# Fitting an antibody Fv to a charged face of RNA 3'-terminal phosphate cyclase

How do you grip a surface where arginines, a lysine and acidic side chains are interspersed with tryptophans and small hydrophobic patches? Covering a charge costs it water, and a partner that suits one residue may repel its neighbor. That was the problem posed by this site on RNA 3'-terminal phosphate cyclase from Actinomycetes.

The target sequence was: MRTMEDRPRLGYAPVADDRADPGEVVWAWVPYEEDASRGKDRPVLVIGREGPRLLALPLTGQDHDRDAAQEAGAGRLWTDIGSGAWDERRRPSEARVNRLLRLDREAVRRTGAQLDEAVFERVVAEVRGHYPEL

The starting Fv was: VH: EVQLVQSGAEVKKPGASVKVSCKASGYTLTDYSMHWVRQAPGQGLEWIGGINFLAGKTVYRRKFQGRVTMTADTSTSTVYMELSSLRSEDTAVYYCARNGFGGVIGVWGQGTLVTVSS VL: DVQVTQSPSSLSASVGDRVTITCRSSQSLDDDFFGDDLSWYLHKPGKAPQLLIYEASYRASGVPDRFSGSGSGTDFTLTISSLQPEDFATYYCMQDRDPPYTFGQGTKVEIK

Predicted structure:
């Protein structure tokens, strides 16, 4: 049984503090789906909290506009999030809206970058389409 | 500018140890994984191991397990690789290398020649 | 451990030639974020290796567009569409999906 504090809470809340907040892009170690003992460091968009954890989506700086059908055939659904300070080259970036991550808030590297609120809200709406309980 | 500057060349006898340093600048050391790669004369590139700071893991290639230790000193922004029980086949250029964009190795130190001879 | 094998071990070519190098992996390099975890490096004596291609097909910053990567799963190709004098070097593929990360044995591209 979950308490109110343990429920998933999505929402734009970037604040100037020493913690990663919803709306920010951070780097985190992300486990592989097939073997959680292995993984890689990836940029992720923080979209909310669930108790002591961050809820996040993996990002890419790759242009998937040309290969969207190939990615969707592999079960990877991306949405454009624009460019920002999370990438030194300011490449157009995408978020994977059908893979919700739960991360330890202490195991991230903050970039100081965040999404615009309007872009964030569109991303969250797409995520709720894949995770209706949120 | 991101830079990795390694310590100078070393000449060692078989059975000794060597400790190569890699000083990072232009970024916070613990933000990115650091790897070590070597090339022996006439041979290809060989990954030795690496430190993933976000995962809190250090992984070594099995053939070096027990002979290699990789450490970091965050106060000096420096990573070290120590290789013990040196043999002549350990003669190589040793590189430190950091992850770049996309999480792949893309930033390299200048290399450190370690020569093991009797 | 994941093995990657390059072909050929060496080749001779002239400026302007199209050069193709292949890399085969003992296991699929597909991951659940992007393309495959296969990169290509250029290495010249006395220099550090230089990243050319990452995630099988994406050029690293500053890499000329004559370099292209293709392939997926276990079979990958680096193509140099018109070889230039500065391209005579040894080329390596590397997998970075699962530690220990492994390099191919290298392909030396020599002037004919």
């Amino acid at each position: 049984m979950r308490t109110m504090e343990d429920r998933p809470r999505l929402g734009y809340a970037p604040v100037a503090d020493d913690r990663a907040d919803p709306g920010e892009v951070v780097w985190a170690w992300v486990p592989y789906e097939e073997d959680a003992s292995r993984g890689k460091d990836r940029p992720v968009l923080v979209i909310g909290r669930e108790g002591p954890r961050l809820l996040a989506l993996p990002l890419t700086g790759q242009d998937h506009d040309r290969d969207a059908a190939q990615e969707a055939g592999a079960g990877r659904l991306w949405t454009d999030i624009g460019s920002g300070a999370w990438d030194e080259r300011r490449r157009p970036s995408e978020a994977r809206v059908n893979r919700l991550l739960r991360l330890d808030r202490e195991a991230v590297r903050r970039t100081g970058a965040q999404l615009d609120e309007a872009v964030f809200e569109r991303v969250v709406a797409e995520v709720r389409g894949h995770y209706p309980e949120l | 500018e991101v830079q990795l500057v390694q310590s100078g060349a070393e000449v060692k006898k078989p059975g000794a140890s060597v400790k190569v340093s890699c000083k990072a600048s232009g970024y916070t050391l613990t933000d990115y994984s650091m790897h070590w790669v070597r090339q022996a004369p006439g041979q290809g590139l060989e990954w030795i191991g690496g430190i993933n700071f976000l995962a809190g893991k250090t992984v070594y290639r099995r053939k070096f397990q027990g002979r290699v230790t990789m450490t970091a000193d965050t106060s000096t922004s420096t990573v070290y690789m120590e290789l013990s029980s040196l043999r002549s086949e350990d003669t190589a250029v040793y590189y430190c290398a950091r992850n770049g964009f996309g999480g792949v190795i893309g930033v390299w130190g200048q290399g450190t020649l370690v020569t093991v001879s009797s | 451990d994941v093995q990657v094998t390059q072909s050929p071990s060496s080749l001779s070519a002239s400026v302007g030639d199209r050069v193709t190098i292949t890399c085969r992996s003992s296991q699929s390099l597909d991951d659940d974020f992007f393309g495959d975890d296969l990169s290509w490096y250029l290495h010249k004596p006395g220099k550090a290796p230089q990243l050319l291609i990452y995630e099988a097909s994406y050029r690293a910053s500053g890499v000329p567009d004559r370099f292209s990567g293709s392939g997926s799963g276990t079979d990958f190709t680096l193509t140099i569409s018109s070889l230039q004098p500065e391209d005579f070097a040894t080329y390596y593929c590397m997998q970075d999906r699962d530690p220990p990360y492994t390099f191919g044995q290298g392909t030396k591209v020599e002037i004919k």

Every structure and outcome here was predicted by a model, and none was tested experimentally. I'll label binder residues VH or VL, numbered sequentially along each chain; unlabeled residues belong to the target. Each design was compared with the parent sequence, meaning the best one so far.

## VL Y58K and VL D98L

At the outset, VL Tyr58 lay against Gln62 and hydrogen-bonded to Asp67, while VL Asp98 formed a salt bridge with Arg38. Replacing both was predicted to impair binding. VL Lys58 reached Gly61 and Gln62, and VL Leu98 rested on Arg38 without balancing its charge. Either lost polar contact could have been responsible.

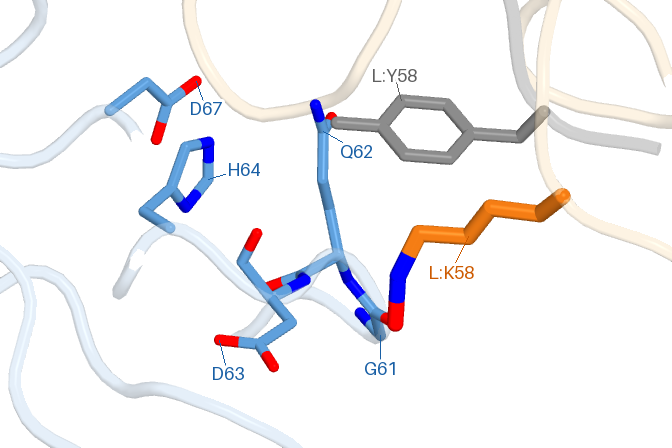
VL Y58K near Gln62 and Asp67, with the old side chain gray, the new one orange and target residues blue. These views use one predicted model apiece and draw its polar contacts as dashes; only those that persist from model to model count as bonds in the text.

## VH S33G, VL Y54R and VL Y58K

VH Ser33 grazed Asp41, and both VL tyrosines leaned on Gln62. This design was expected to reduce affinity sharply. It could not be placed reliably, so contacts offered no explanation, though extra positive charge may have suited this arginine-rich site poorly.

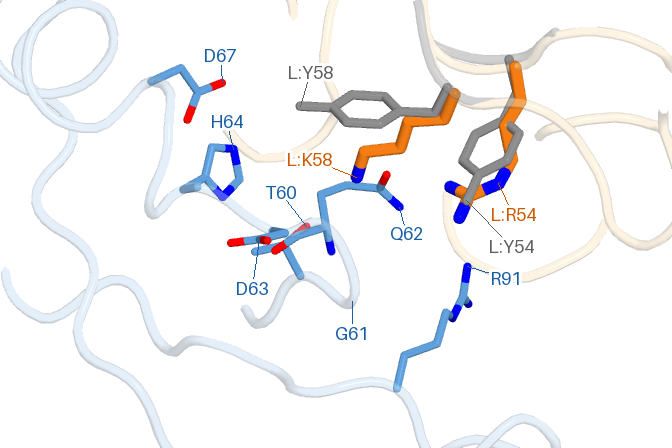
VL Y54R and VL Y58K laid onto the parent's pose, near Gln62, Asp67 and Arg91.

## VL F33L

VL Phe33 sat against Val30, Arg42 and Arg99. Leucine was predicted to improve binding and entered the parent sequence. It kept both arginines, reached Pro58 and Leu101, and hydrogen-bonded through its backbone to Arg96. The smaller, branched side chain probably let the loop settle better.

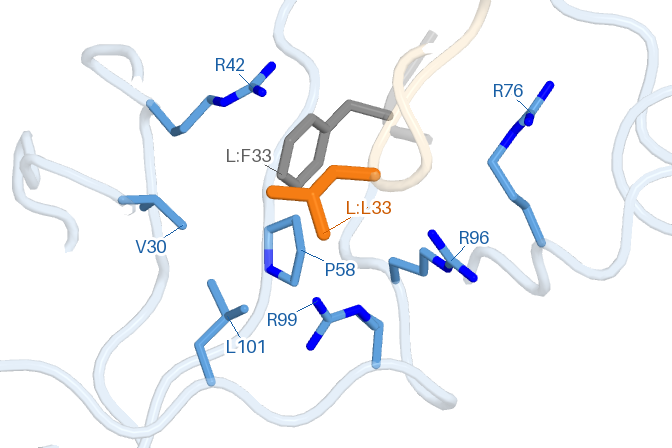
VL F33L among Val30, Arg42, Pro58, Arg99 and Leu101.

## VH D31Y, VH L54R and VH F101D

VH Asp31 brushed Trp27 and Arg109, VH Leu54 covered a patch including Ala28, Val108 and Arg109, and VH Phe101 spread across Trp27, Pro43, Leu59 and Trp86. Together, the mutations were predicted to be strongly deleterious. No dependable complex emerged; placing an arginine beside Arg109 was one possible cause.

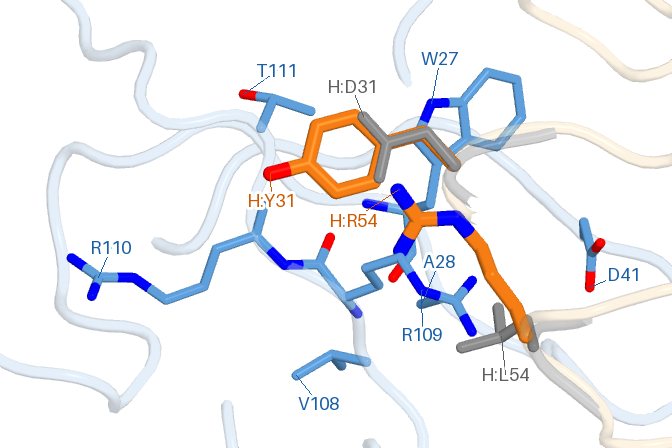
VH L54R and VH D31Y laid onto the parent's pose, near Trp27, Val108 and Arg109.

## VH Y32F and VL D31N

VH Tyr32 touched Trp27 and hydrogen-bonded to Glu88, while VL Asp31 paired with Arg42. These conservative mutations were predicted to diminish binding. The ring stayed on Trp27, but both polar links disappeared, suggesting that shape alone was insufficient here.

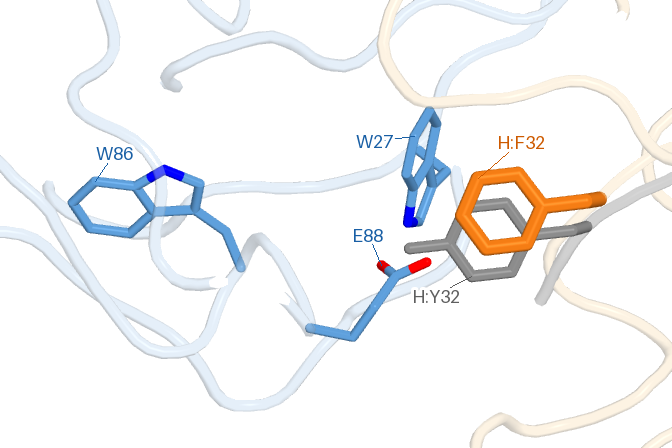
VH Y32F beside Trp27, Trp86 and Glu88.

## VH Y32F, VL E55P and VL Y58R

VH Tyr32 bonded to Glu88, VL Glu55 paired with Arg66, and VL Tyr58 now bonded to Gln70 and Glu71. Changing all three was predicted to impair binding severely. Those links vanished, and VL Arg58 turned to the backbone of Gly61 and Gln62, apparently a poor exchange. Proline may also have strained its loop.

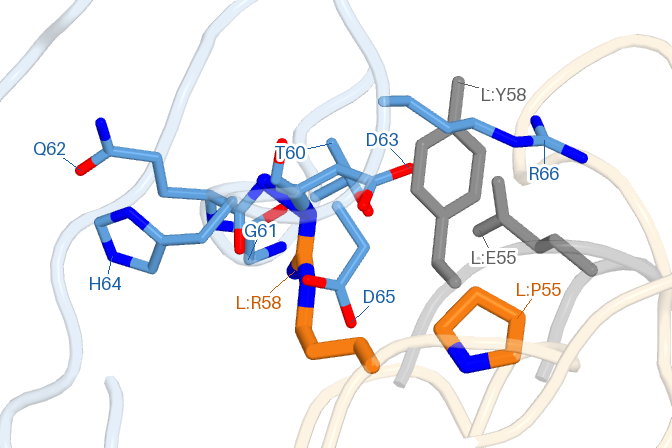
VL Y58R and VL E55P near Gly61, Gln62 and Arg66.

## VH G100V, VH F101A and VL R97W

VH Gly100 had no stable partner, VH Phe101 filled its broad patch, and VL Arg97 engaged Tyr32 and Glu34. The combination was predicted to be neutral. VH Ala101 retained only Trp27, and VL Trp97 lay on Arg38. The binder shifted, bringing VH Asp31, VH Tyr32 and, marginally, VH Val100 against Arg109, which perhaps offset the losses.

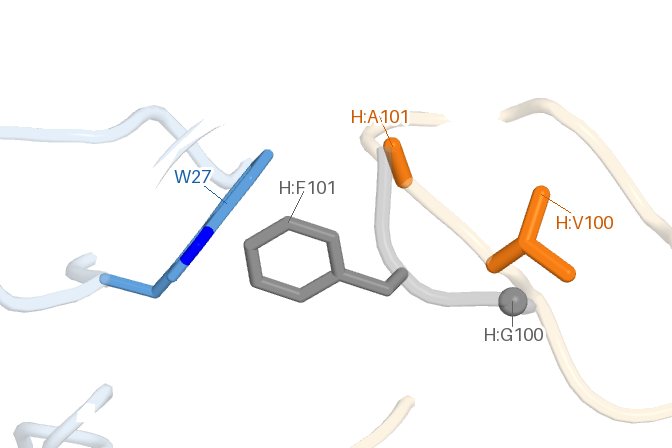
VH F101A and VH G100V near Trp27, with the old binder laid onto the new pose.

## VH Y32N and VL L33P

VH Tyr32 contacted Trp27 and Glu88, while VL Leu33 nestled against Pro58 and Leu101. These replacements were expected to reduce affinity greatly. In a shifted pose, VH Asn32 only skimmed Arg109, and VL Pro33 moved to Arg76 and Trp78. Proline, rigid and lacking an amide hydrogen, may have disrupted the backbone bond to Arg96.

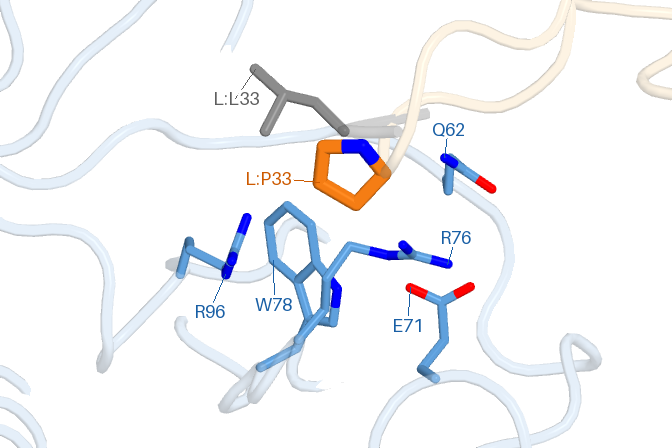
VL L33P near Arg76, Trp78 and Arg96, with the old binder laid onto the new pose.

## VL D30Y

VL Asp30 made no lasting contact with the target. Tyrosine here was predicted to be deleterious. It found no partner either, so any effect was probably indirect: VL Leu33 lost Arg42, and VH Phe101 lost its backbone bond to Gln62.

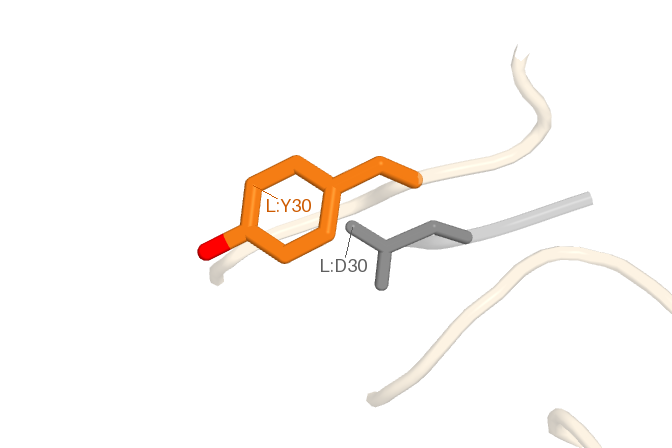
VL D30Y, with no target residue close enough to draw.

## VH R98E and VL Y58F

VH Arg98 formed a salt bridge with Glu88, and VL Tyr58 hydrogen-bonded to Gln70 and Glu71. Predicted binding was essentially unchanged by the mutations. VH Glu98 paired with Arg89 instead, while VL Phe58 lay against His64, Asp67 and Glu71. Adjacent opposite charges on the target plausibly accommodated the reversal.

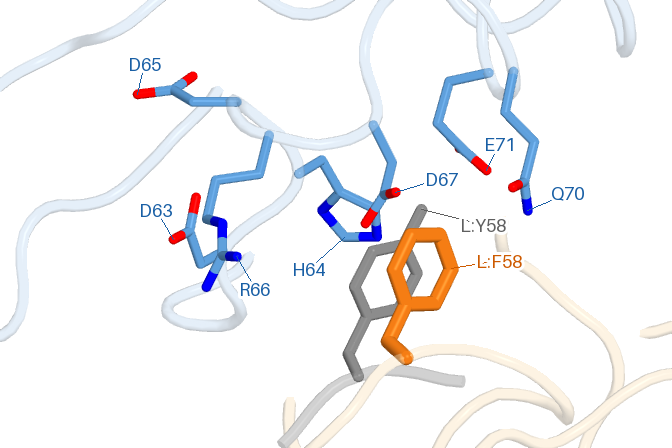
VL Y58F near His64, Asp67, Gln70 and Glu71.

## VH F101P, VH G102S and VL Y58Q

VH Phe101 occupied the patch around Trp27 and Pro43, VH Gly102 skirted it, and VL Tyr58 contacted Arg66, Gln70 and Glu71. This trio was predicted to boost binding and was carried forward. The binder moved: VH Pro101 just reached Trp27, VH Ser102 grazed Glu88, and VL Gln58 hydrogen-bonded to Arg89 and touched Arg91. VH Asp31 and VH Tyr32 settled on Arg109. The benefit probably came from this repositioning, with no single mutation isolated.

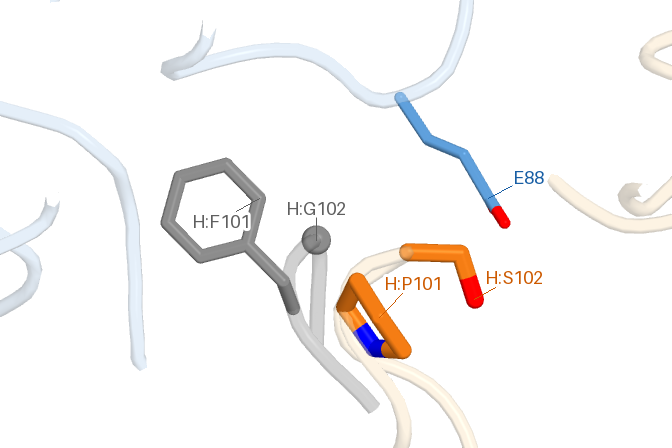
VH F101P and VH G102S near Glu88, with the old binder laid onto the new pose.

## VH P101D and VL D30Y

VH Pro101 hardly met Trp27, and VL Asp30 still lacked a partner. Mutating both was expected to enhance affinity, giving a new parent sequence. VH Asp101 formed a salt bridge with Arg109, while VL Tyr30 brushed Gln62 and His64. The bridge was a plausible, though unisolated, cause. Notice that both residues had appeared in poorer designs, so their value probably depended on pose and neighbors.

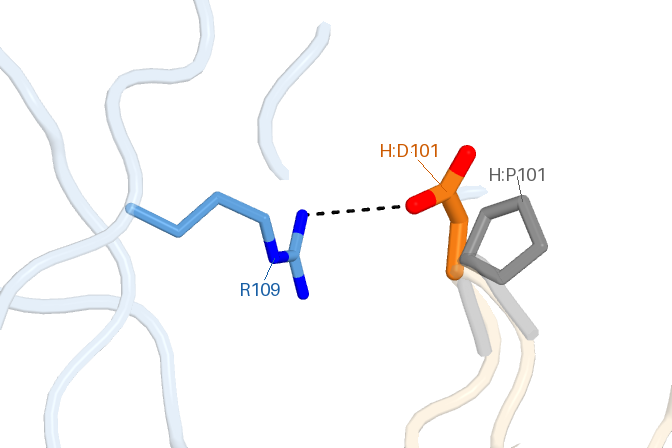
VH P101D beside Arg109.

## VH Y32E, VL E55D and VL R97V

VH Tyr32 now hydrogen-bonded to Arg109, VL Glu55 linked Arg42, Arg91 and Gln62, and VL Arg97 paired with Glu34. The design was predicted to diminish binding substantially. VH Glu32 took over the Arg109 bridge from VH Asp101, the shorter VL Asp55 kept only Arg91, and VL Val97 lost Glu34. Losing Glu34 had been tolerated earlier, so the rearranged acids may have mattered more.

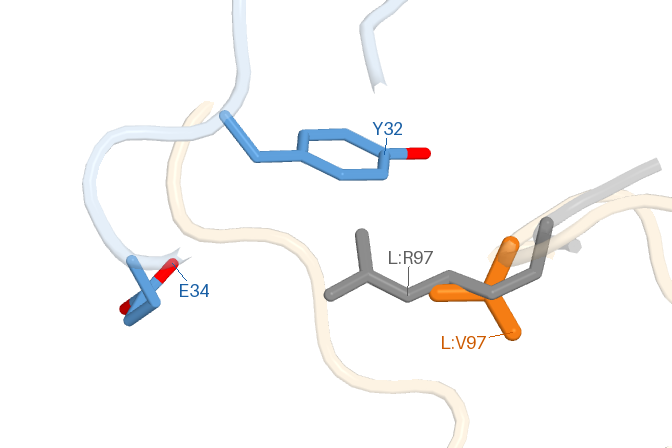
VL R97V beside the target's Tyr32 and Glu34.

## VH D31K, VH Y32K and VL D96F

VH Asp31 and VH Tyr32 both held Arg109, and VL Asp96 paired with Lys40. The predicted effect was strongly deleterious. The lysines largely abandoned Arg109, VH Asp101 lost its bridge, and VL Phe96 merely lay against Lys40. Charge repulsion and lost pairing likely combined.

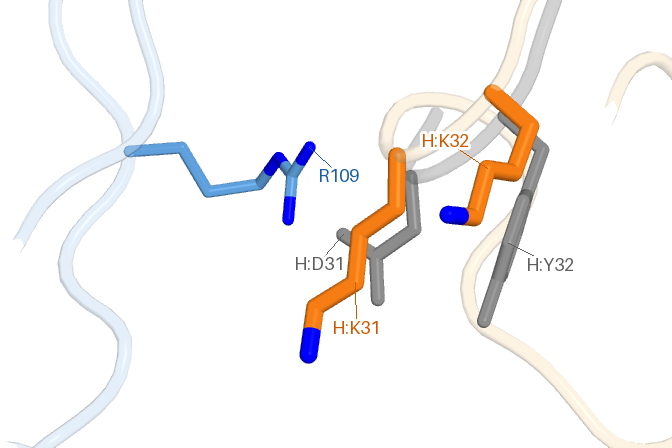
VH D31K and VH Y32K near Arg109, with the old binder laid onto the new pose.

## VH N52Y, VL L33F and VL D37L

VH Asn52 hydrogen-bonded to Asp41, VL Leu33 touched Pro58, Thr60 and Trp78, and VL Asp37 paired with Lys40. These mutations were predicted to impair binding heavily. VH Tyr52 moved onto Trp29, VL Phe33 relocated toward Pro43 and Leu59, and VL Leu37 offered Lys40 only packing. The added hydrophobic surface apparently could not repay the lost polar bonds.

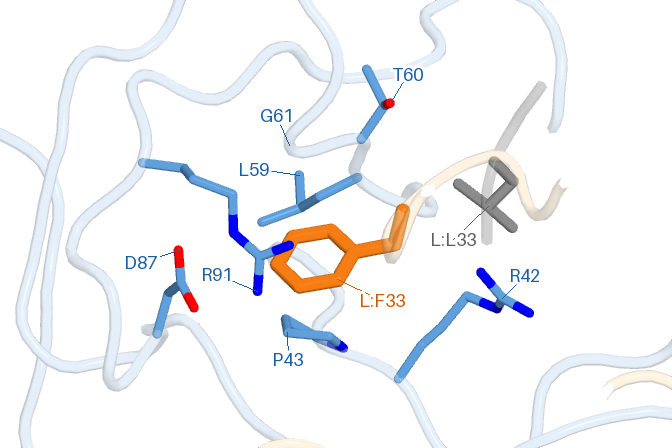
VL L33F near Pro43, Leu59, Thr60 and Gly61.

## VH K57M

VH Lys57 rested on Trp29. Methionine was predicted to be neutral and was not kept. It made the same contact, suggesting that the long nonpolar stem mattered more than the charge.

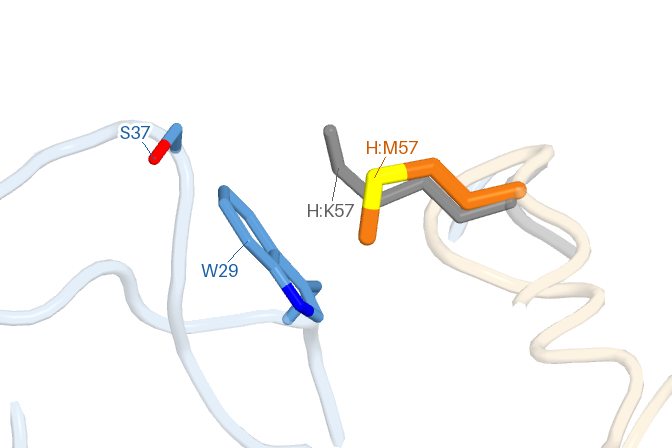
VH K57M near Trp29 and Ser37.

## What this target wants from a binder

The best design carried VH F101D, VH G102S, VL D30Y, VL F33L and VL Y58Q. Its interface was modeled confidently, and it was predicted to improve binding greatly over the start.

Its sequence was: VH: EVQLVQSGAEVKKPGASVKVSCKASGYTLTDYSMHWVRQAPGQGLEWIGGINFLAGKTVYRRKFQGRVTMTADTSTSTVYMELSSLRSEDTAVYYCARNGDSGVIGVWGQGTLVTVSS VL: DVQVTQSPSSLSASVGDRVTITCRSSQSLYDDLFGDDLSWYLHKPGKAPQLLIYEASQRASGVPDRFSGSGSGTDFTLTISSLQPEDFATYYCMQDRDPPYTFGQGTKVEIK

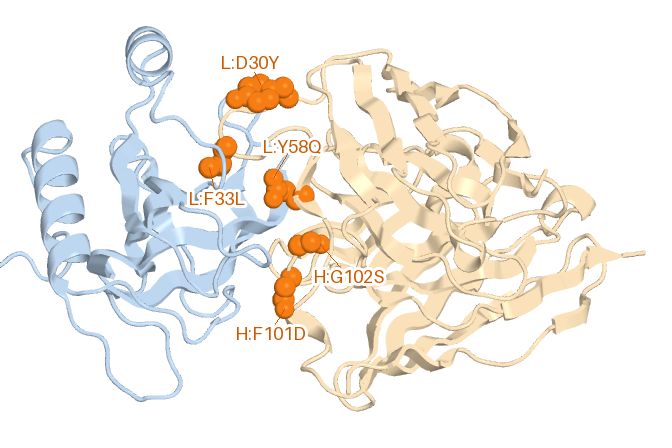
The final complex, with the target pale blue, the binder pale orange and side chains differing from the start as orange spheres.

The predictions favored acids facing the target's bases: VH Asp101 at Arg109, supported by VH Asp31 and VH Tyr32; VL Asp37 and VL Asp96 at Lys40; VL Glu55 at Arg42 and Arg91; and VL Asp98 at Arg38. The favored design also placed neutral amides at VH Asn52 and VL Gln58, and hydrophobic side chains at VH Leu54, VL Leu33 and VL Phe34. Only VL Leu33 earned its place through a single mutation.

The predictions disfavored designs that put positive charge near Arg109 or at VL position 58, swapped paired acids for hydrophobic residues, or introduced proline at VL positions 33 or 55. Those mutations came in groups, and the pose could move, so each caution applied to a combination in its setting.